Antibody substitutions against an Aliivibrio DUF559 domain-containing protein

The starting design is an antibody Fv that sits across strands, a short loop and a neighbouring helical surface of a DUF559 domain-containing protein from Aliivibrio.

Target sequence, possibly one domain of the protein: MTLIYNKSKHKTLRQKLRSEVPTAERVLWNKLRRNQLNVKFRRQYGIGRYVCDFYNAEYKLVIELDGDSHFTPEAENYDAIRNEYMRNLGMSVLRFTNQDIMNNINGVIEFILIHIDQLKSE

Starting design: VH: QVQLQQWGAGLLKPSETLSLTCAVYGGSIIGHSLSWIRQPPGKGLEWIGEIFPSGSTNYNPSLKSRVTMSVDTSKNQFSLKVSSVTAADTAVYFCARAEILTYEMDVWGKGTTVTVSS VL: QSVLTQPPSASGTPGQRVSISCSGSSSNIGDTPVWWYQQLPGTAPKLLIFRTDERPSGVPDRFSGSKSGTSASLAISGLRSEDEADYYCAANEVLTDALVFGTGTKVTVL

Predicted complex (target, then binder):
């Protein structure tokens, strides 16, 4: 299952991916690392042909950070294939934009915690 | 213990369709995909594409317009077709099973030599 | 144009260490895991390294992998005559979502 946080804000056309991703990744990692959410995440974890930004093995939870270039037709096709790959493995995928992380980290963390709680009850 | 057996026609004329089959014996296809890889004489490896037991496919974009893969899950058989072949399609063709979690191609067929006459 | 570039050949004497480079880009090696395959003459490839630096069961620890930035490396320590083979790196190209093999390196044991 793939959930897109703030879906209405994902219409931004691709511009420059590489200049924003490392910063947002670091901000989120600082909140995830060292079992801070009472689950263990790994960063830059290889799953299939892909490297996922963050992964929790206990709940098979993948967290992906999408840059501005993510919203082109080519990127959307790649995401569909990547999402199907993750679904074939039984993975849950949460996707956030760099703007979600940089502008609303507390909302992002709350969303992650709610999703983890839903996975626990299943 | 898991084995992949391949078969199909090895000699083709230009414009014909290459058709190969790969069967999985002694193991599960659950949690795996099957890839086709080719190697022209004296050259390197080229990934053609993959197919999942669900029938979902992902093809090398340089070949996508000519490639079709299919699966018969009742027989654990996977098929490759390449249409409109030319001499450039002359190669050894391998099938390989890949674990989906790691994409380890841990089991390979022995290869089928396909020659396209000029 | 996704190309993973390897030196066409490398050589060493028995017992030496040989390293094989694999140069790619930010859209492949820089953003995906790296695999290494060994191909003995007349045979199908055999997996040596997956997830950049992990070995499948049965692969000796004298084979090791690493990556830095957009380049990966396979090291063979304690070179043996049976290591004479072709070696291929592989990575996913995220722009096309297709697996790409490197150009191949022939290792010769002198």

The prefixes H: and L: mark the antibody's heavy and light chains, and numbered residues without a prefix belong to the target. Numbering runs sequentially along each chain and follows no antibody scheme. Every structure and every verdict on binding here comes from computation, not experiment.

At the start, both chains gather around the target's loop residue Arg49. H:Glu50 and L:Asp97 form salt bridges with it, L:Asn92 hydrogen-bonds to it, and H:Tyr103, L:Pro33 and L:Trp35 lie against it. On the helical surface, H:Phe52 meets Tyr85, H:Ile100 meets Tyr85 and Leu89, and L:Val94 meets Tyr78. Each design is made from, and compared with, the best one so far, called the reference.

1. Problem: H:Leu101, in CDR-H3, makes a backbone-to-backbone hydrogen bond with Gly48 and rests against Leu89. What does H:L101N do? Solution: The design is less likely to bind, by the model, and has no reliable placement on the target. Asparagine has the same backbone groups to offer, so the likely trouble is a polar side chain in hydrophobic surroundings.

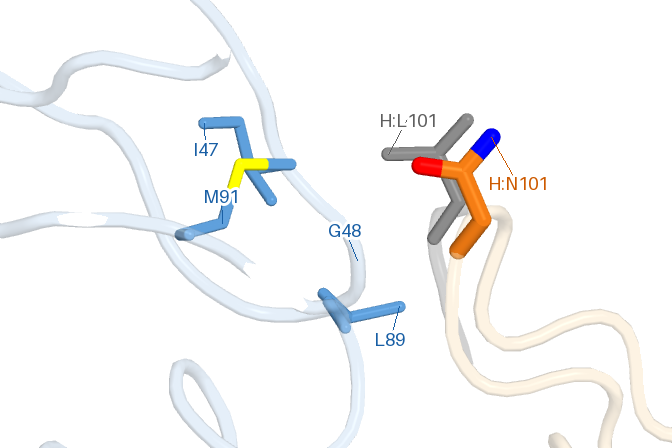
H:L101N is shown with the old side chain in gray, the new one in orange, and target residues Ile47, Gly48, Leu89 and Met91 in blue. In every panel, a dashed line is a polar contact in that particular model; the text goes by what most predictions agree on, which may be fewer bonds.

2. Problem: L:Arg51, in CDR-L2, lies against Gly46 and hydrogen-bonds to its backbone. How does L:R51L fare? Solution: It brings a predicted loss. The pose is too uncertain to read new contacts from, but leucine's side chain cannot donate a hydrogen bond and probably leaves the target's strand without that partner.

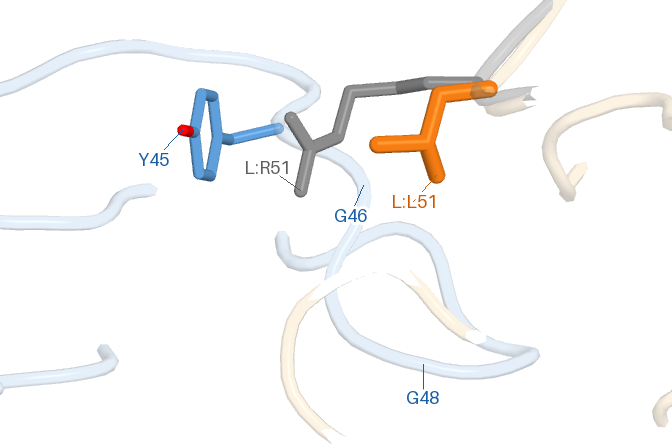
L:R51L is overlaid on the reference pose, beside Tyr45, Gly46 and Gly48.

3. Problem: H:Glu50, in CDR-H2, forms a salt bridge with Arg49. What follows from H:E50Y? Solution: By the model, binding becomes less likely, and no dependable pose emerges. Tyrosine removes a negative charge beside the arginine and adds a bulky ring, either of which could be responsible.

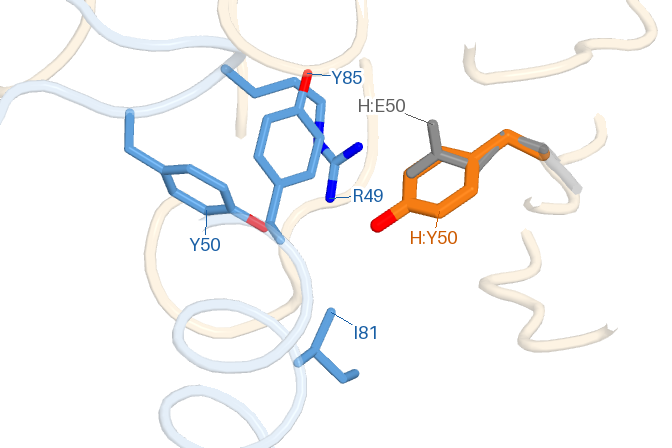
H:E50Y is overlaid on the reference pose, with Arg49, Tyr50, Ile81 and Tyr85.

4. Problem: L:Asn92, in CDR-L3, sits against Arg49 and hydrogen-bonds to it. What is the effect of L:N92Y? Solution: The result is a predicted loss, with the antibody's position unresolved. A large aromatic ring may not fit where the small amide meets the arginine.

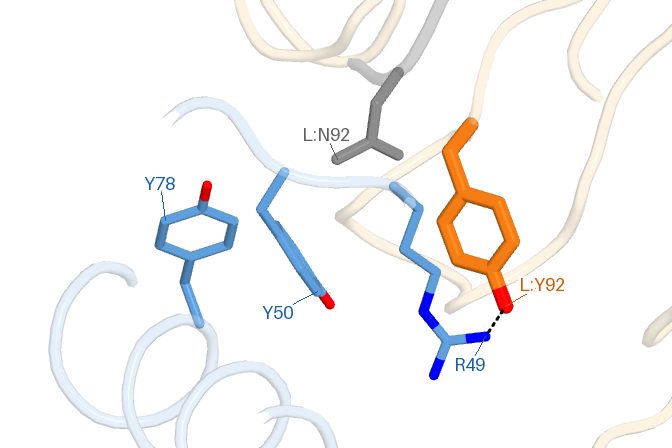
L:N92Y is shown with Arg49, Tyr50 and Tyr78.

5. Problem: H:Tyr103, in CDR-H3, lies across Gly48, Arg49 and Tyr85. How does H:Y103E compare? Solution: This design is less likely to bind, by the model, and its contacts cannot be assigned with confidence. Glutamate could in principle pair with Arg49, but that apparently does not make up for a broad ring spanning loop and helix.

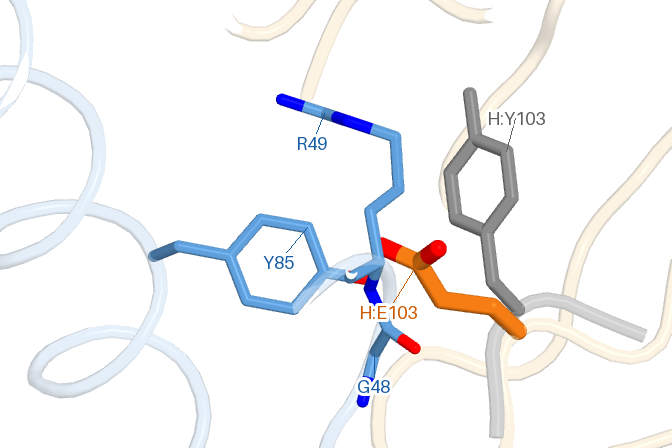
H:Y103E is overlaid on the reference pose, next to Gly48, Arg49 and Tyr85.

6. Problem: L:Asp97, in CDR-L3, forms a salt bridge with Arg49, hydrogen-bonds to Tyr50, and leans on Tyr50 and Tyr78. What does L:D97N do? Solution: It gives a large predicted gain and becomes the reference. L:Asn97 hydrogen-bonds to Arg49 through both backbone and side chain, keeps a bond to Tyr50, and touches Ile81. With H:Glu50 available to balance the arginine's charge, a neutral amide may supply hydrogen bonds at a lower cost of burial than a carboxylate.

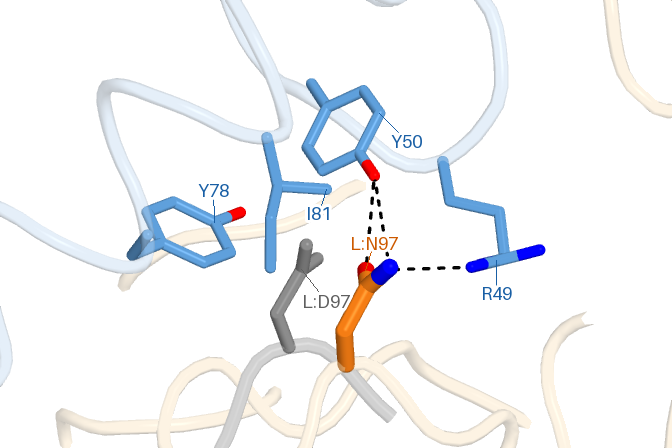
L:D97N is shown among Arg49, Tyr50, Tyr78 and Ile81.

7. Problem: In this reference, L:Asn92 still touches Arg49 and hydrogen-bonds to it. What comes of L:N92Q? Solution: A large predicted loss follows, with no trustworthy pose. Glutamine carries the same amide one carbon farther out, which suggests that reach matters here as well as chemistry.

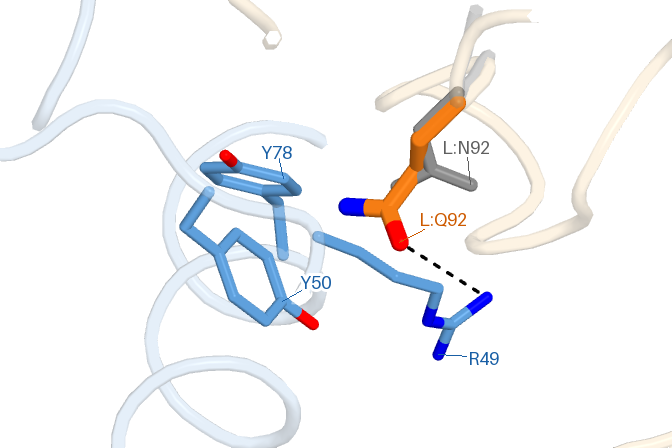
L:N92Q is shown beside Arg49, Tyr50 and Tyr78.

8. Problem: L:Thr32, in CDR-L1, only grazes Arg49, Val51 and Tyr78. How does L:T32F fare? Solution: The design is far less likely to bind, by the model, and cannot be placed reliably. One plausible reading is that the space beside the threonine is too small for a phenyl ring, since light contact need not mean spare room.

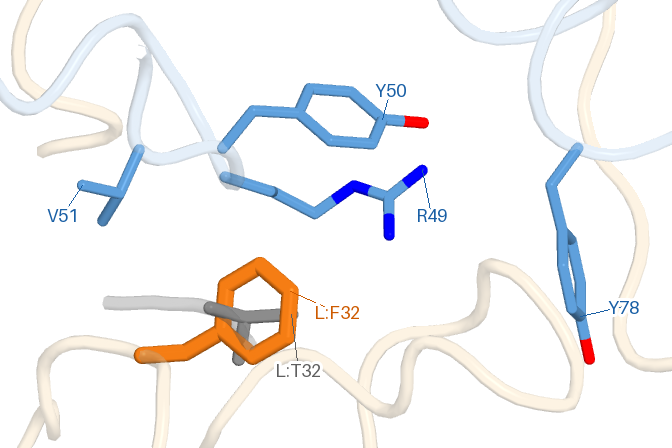
L:T32F is shown with Arg49, Tyr50, Val51 and Tyr78.

9. Problem: L:Asn92 offers Arg49 a neutral hydrogen-bonding partner. What happens with the acidic substitution L:N92E? Solution: The predicted loss is large, and the new contacts are uncertain. Glutamate, glutamine and tyrosine differ chemically but are all larger than asparagine, so a tight fit is the simplest inference, even when the charge complements the target.

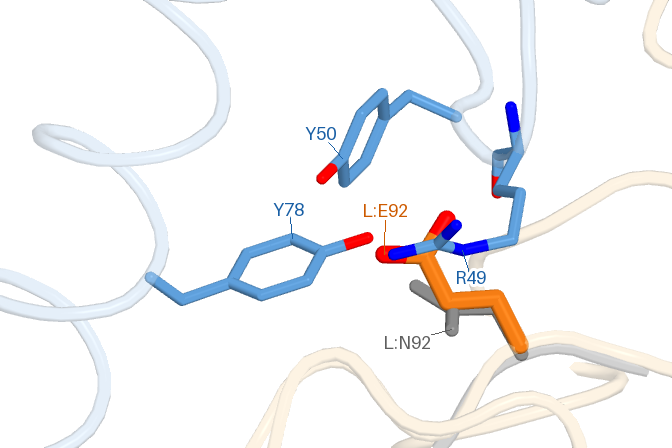
L:N92E is overlaid on the reference pose, near Arg49, Tyr50 and Tyr78.

10. Problem: In the current reference, H:Leu101 holds Gly48 through a hydrogen bond between their backbones. What does H:L101I change? Solution: The design is more likely to bind, by the model, and the substitution is carried forward with L:D97N. H:Ile101 makes the same bond, so the contacts do not explain the gain. Isoleucine stays hydrophobic and branches nearer the backbone, which might steady the loop.

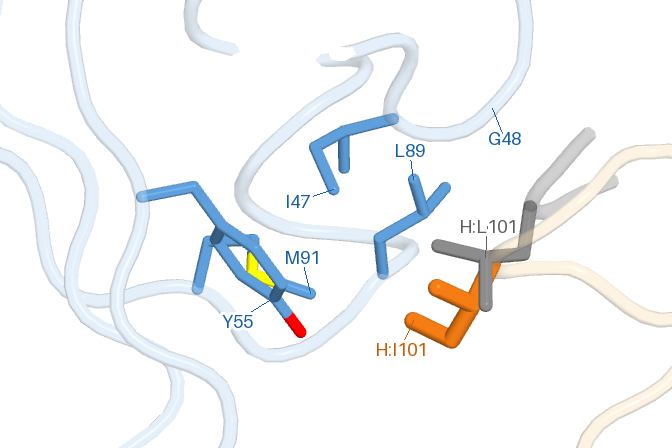
H:L101I is shown with Ile47, Gly48, Tyr55, Leu89 and Met91.

11. Problem: L:Leu99, in CDR-L3, rests against Arg49. How does L:L99Q compare? Solution: Predicted binding is about the same, and the reference stands. L:Gln99 also rests against Arg49, while L:Leu95 picks up contact with Tyr78. A flexible polar side chain seems able to cover the arginine much as leucine does.

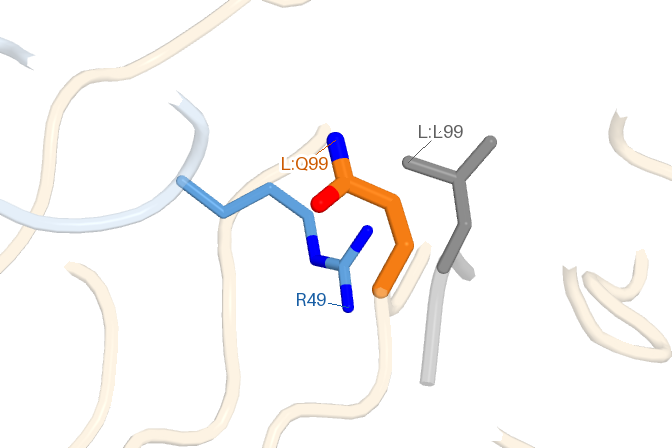
L:L99Q is shown next to Arg49.

12. Problem: L:Pro33, in CDR-L1, now sits against Tyr50 and Val51. What is the effect of L:P33D? Solution: There is a predicted gain, and this design becomes the reference. L:Asp33 only brushes Gly46 and Val51, but H:Ile100 gains a backbone-to-backbone hydrogen bond with Gly48. The benefit may be indirect, with the replacement of proline letting the heavy chain settle better against the target's loop.

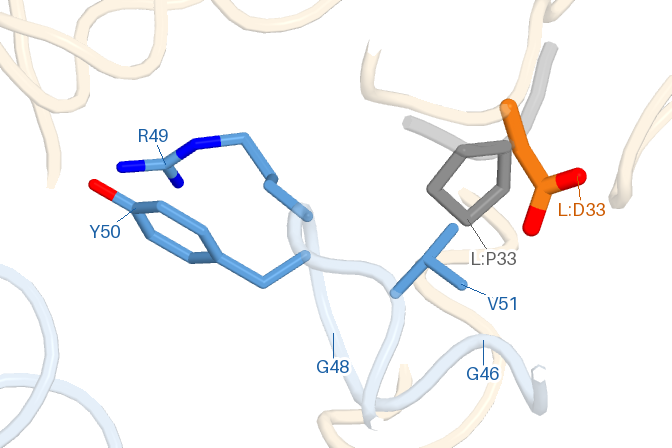
L:P33D is shown with Gly46, Gly48, Arg49, Tyr50 and Val51.

13. Problem: L:Leu99 still lies against Arg49. What follows from L:L99W? Solution: By the model, this design is less likely to bind. The antibody takes a different pose, in which L:Trp99 meets the target's Asn104. The indole is probably too bulky for the original arrangement around Arg49.

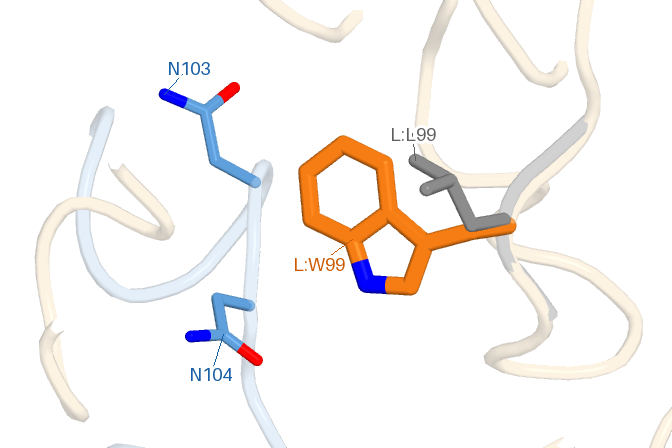
L:L99W is shown near target residues Asn103 and Asn104, with the reference antibody overlaid on the variant's pose.

14. Problem: L:Arg51 now lies against Tyr45 and hydrogen-bonds to both that residue and the backbone of Gly46. How does L:R51Q fare? Solution: The design is about as likely to bind, by the model, so the reference keeps arginine. L:Gln51 retains the bond to Gly46 and gives up Tyr45. This suggests that reaching the backbone matters more than the positive charge or the tyrosine contact.

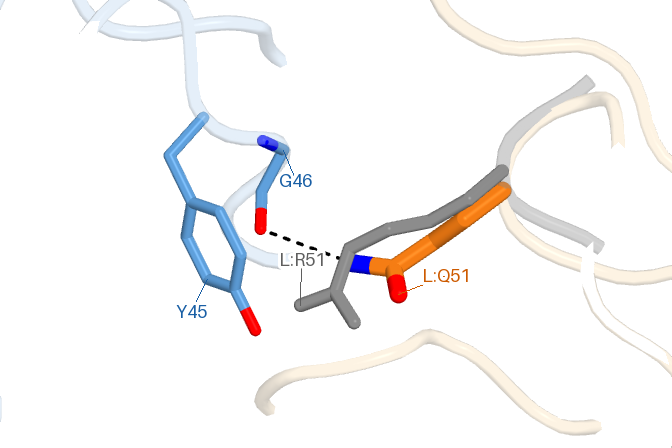
L:R51Q is shown beside Tyr45 and Gly46.

15. Problem: With L:Arg51 engaging Tyr45 and the Gly46 backbone, what does L:R51N do? Solution: It produces a predicted loss. L:Asn51 makes no consistent contact with the target. Its amide is probably too short to reach Gly46, a reading that also fits the tolerance of glutamine and the loss with nonpolar leucine.

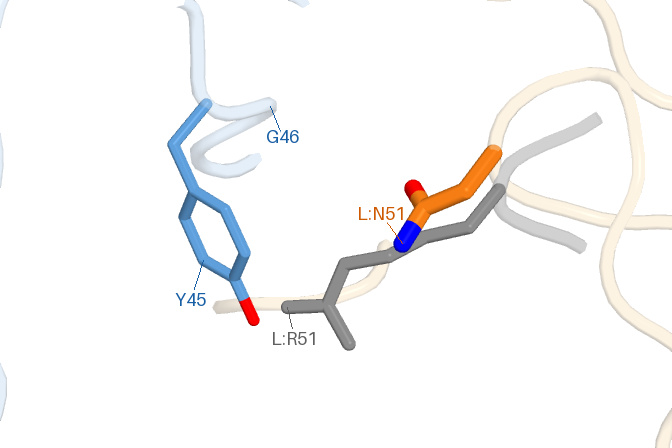
L:R51N is shown with Tyr45 and Gly46.

16. Problem: L:Leu99 flanks Arg49 in the reference. What comes of swapping it for its isomer, in L:L99I? Solution: Binding is less likely, by the model. L:Ile99 still touches Arg49 and L:Asp31 gains a hydrogen bond to Tyr78, but the framework residue H:Trp47 loses its contact with Arg49. Branching next to the backbone, which leucine and glutamine both lack, may disturb how the chains close around the arginine.

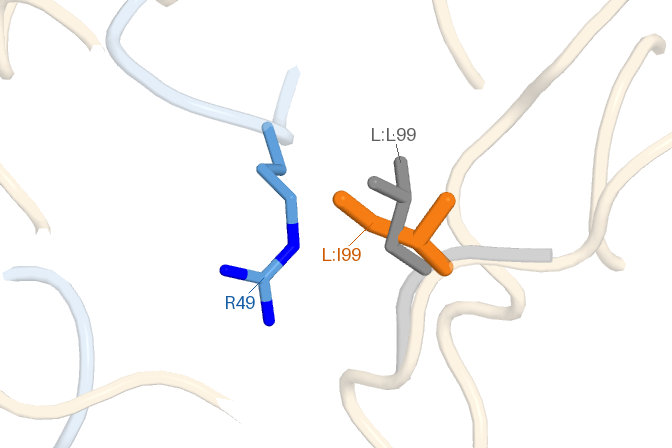
L:L99I is shown beside Arg49.

The best design overall is design 12, which combines L:D97N, H:L101I and L:P33D. By the model, it is far more likely to bind than the starting design, and its interface is predicted with confidence.

Final design: VH: QVQLQQWGAGLLKPSETLSLTCAVYGGSIIGHSLSWIRQPPGKGLEWIGEIFPSGSTNYNPSLKSRVTMSVDTSKNQFSLKVSSVTAADTAVYFCARAEIITYEMDVWGKGTTVTVSS VL: QSVLTQPPSASGTPGQRVSISCSGSSSNIGDTDVWWYQQLPGTAPKLLIFRTDERPSGVPDRFSGSKSGTSASLAISGLRSEDEADYYCAANEVLTNALVFGTGTKVTVL

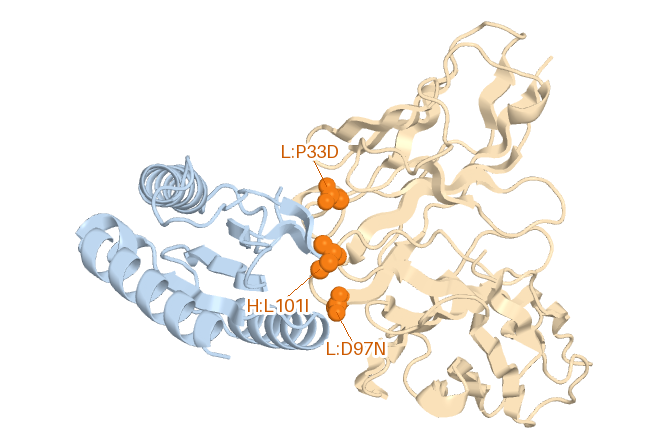
The whole final complex is shown with the target in pale blue, the antibody in pale orange, and the side chains that differ from the start as orange spheres.

What does this target want from a binder? Above all, the predictions favor a closely fitted pocket for Arg49. It has an acidic partner in H:Glu50, short neutral amides in L:Asn92 and L:Asn97, and walls formed by H:Trp47, H:Tyr103 and L:Leu99, with glutamine tolerated in place of that leucine.

They also favor hydrogen bonds to the target's backbone. Hydrophobic H:Ile100 and H:Ile101 meet Gly48 through their own backbones, while Gly46 suits a long donor, either L:Arg51 or glutamine. Nearby, L:Asp33 is preferred to proline despite little direct contact. On the helical surface, H:Phe52 covers Tyr85, Asn88 and Leu89, H:Ser56 hydrogen-bonds to Asn88, and L:Val94 lies against Tyr78, although these antibody positions are not varied here.

The predictions disfavor enlarging L:Asn92, putting large rings in place of L:Thr32, L:Leu99 or H:Glu50, and swapping L:Leu99 for isoleucine. They also weigh against asparagine in place of H:Ile101 and a short or nonpolar replacement for L:Arg51. Extra acid around Arg49 is disfavored in place of L:Asn92, L:Asn97 and H:Tyr103 alike, so shape and hydrogen-bond geometry appear to matter more there than added charge.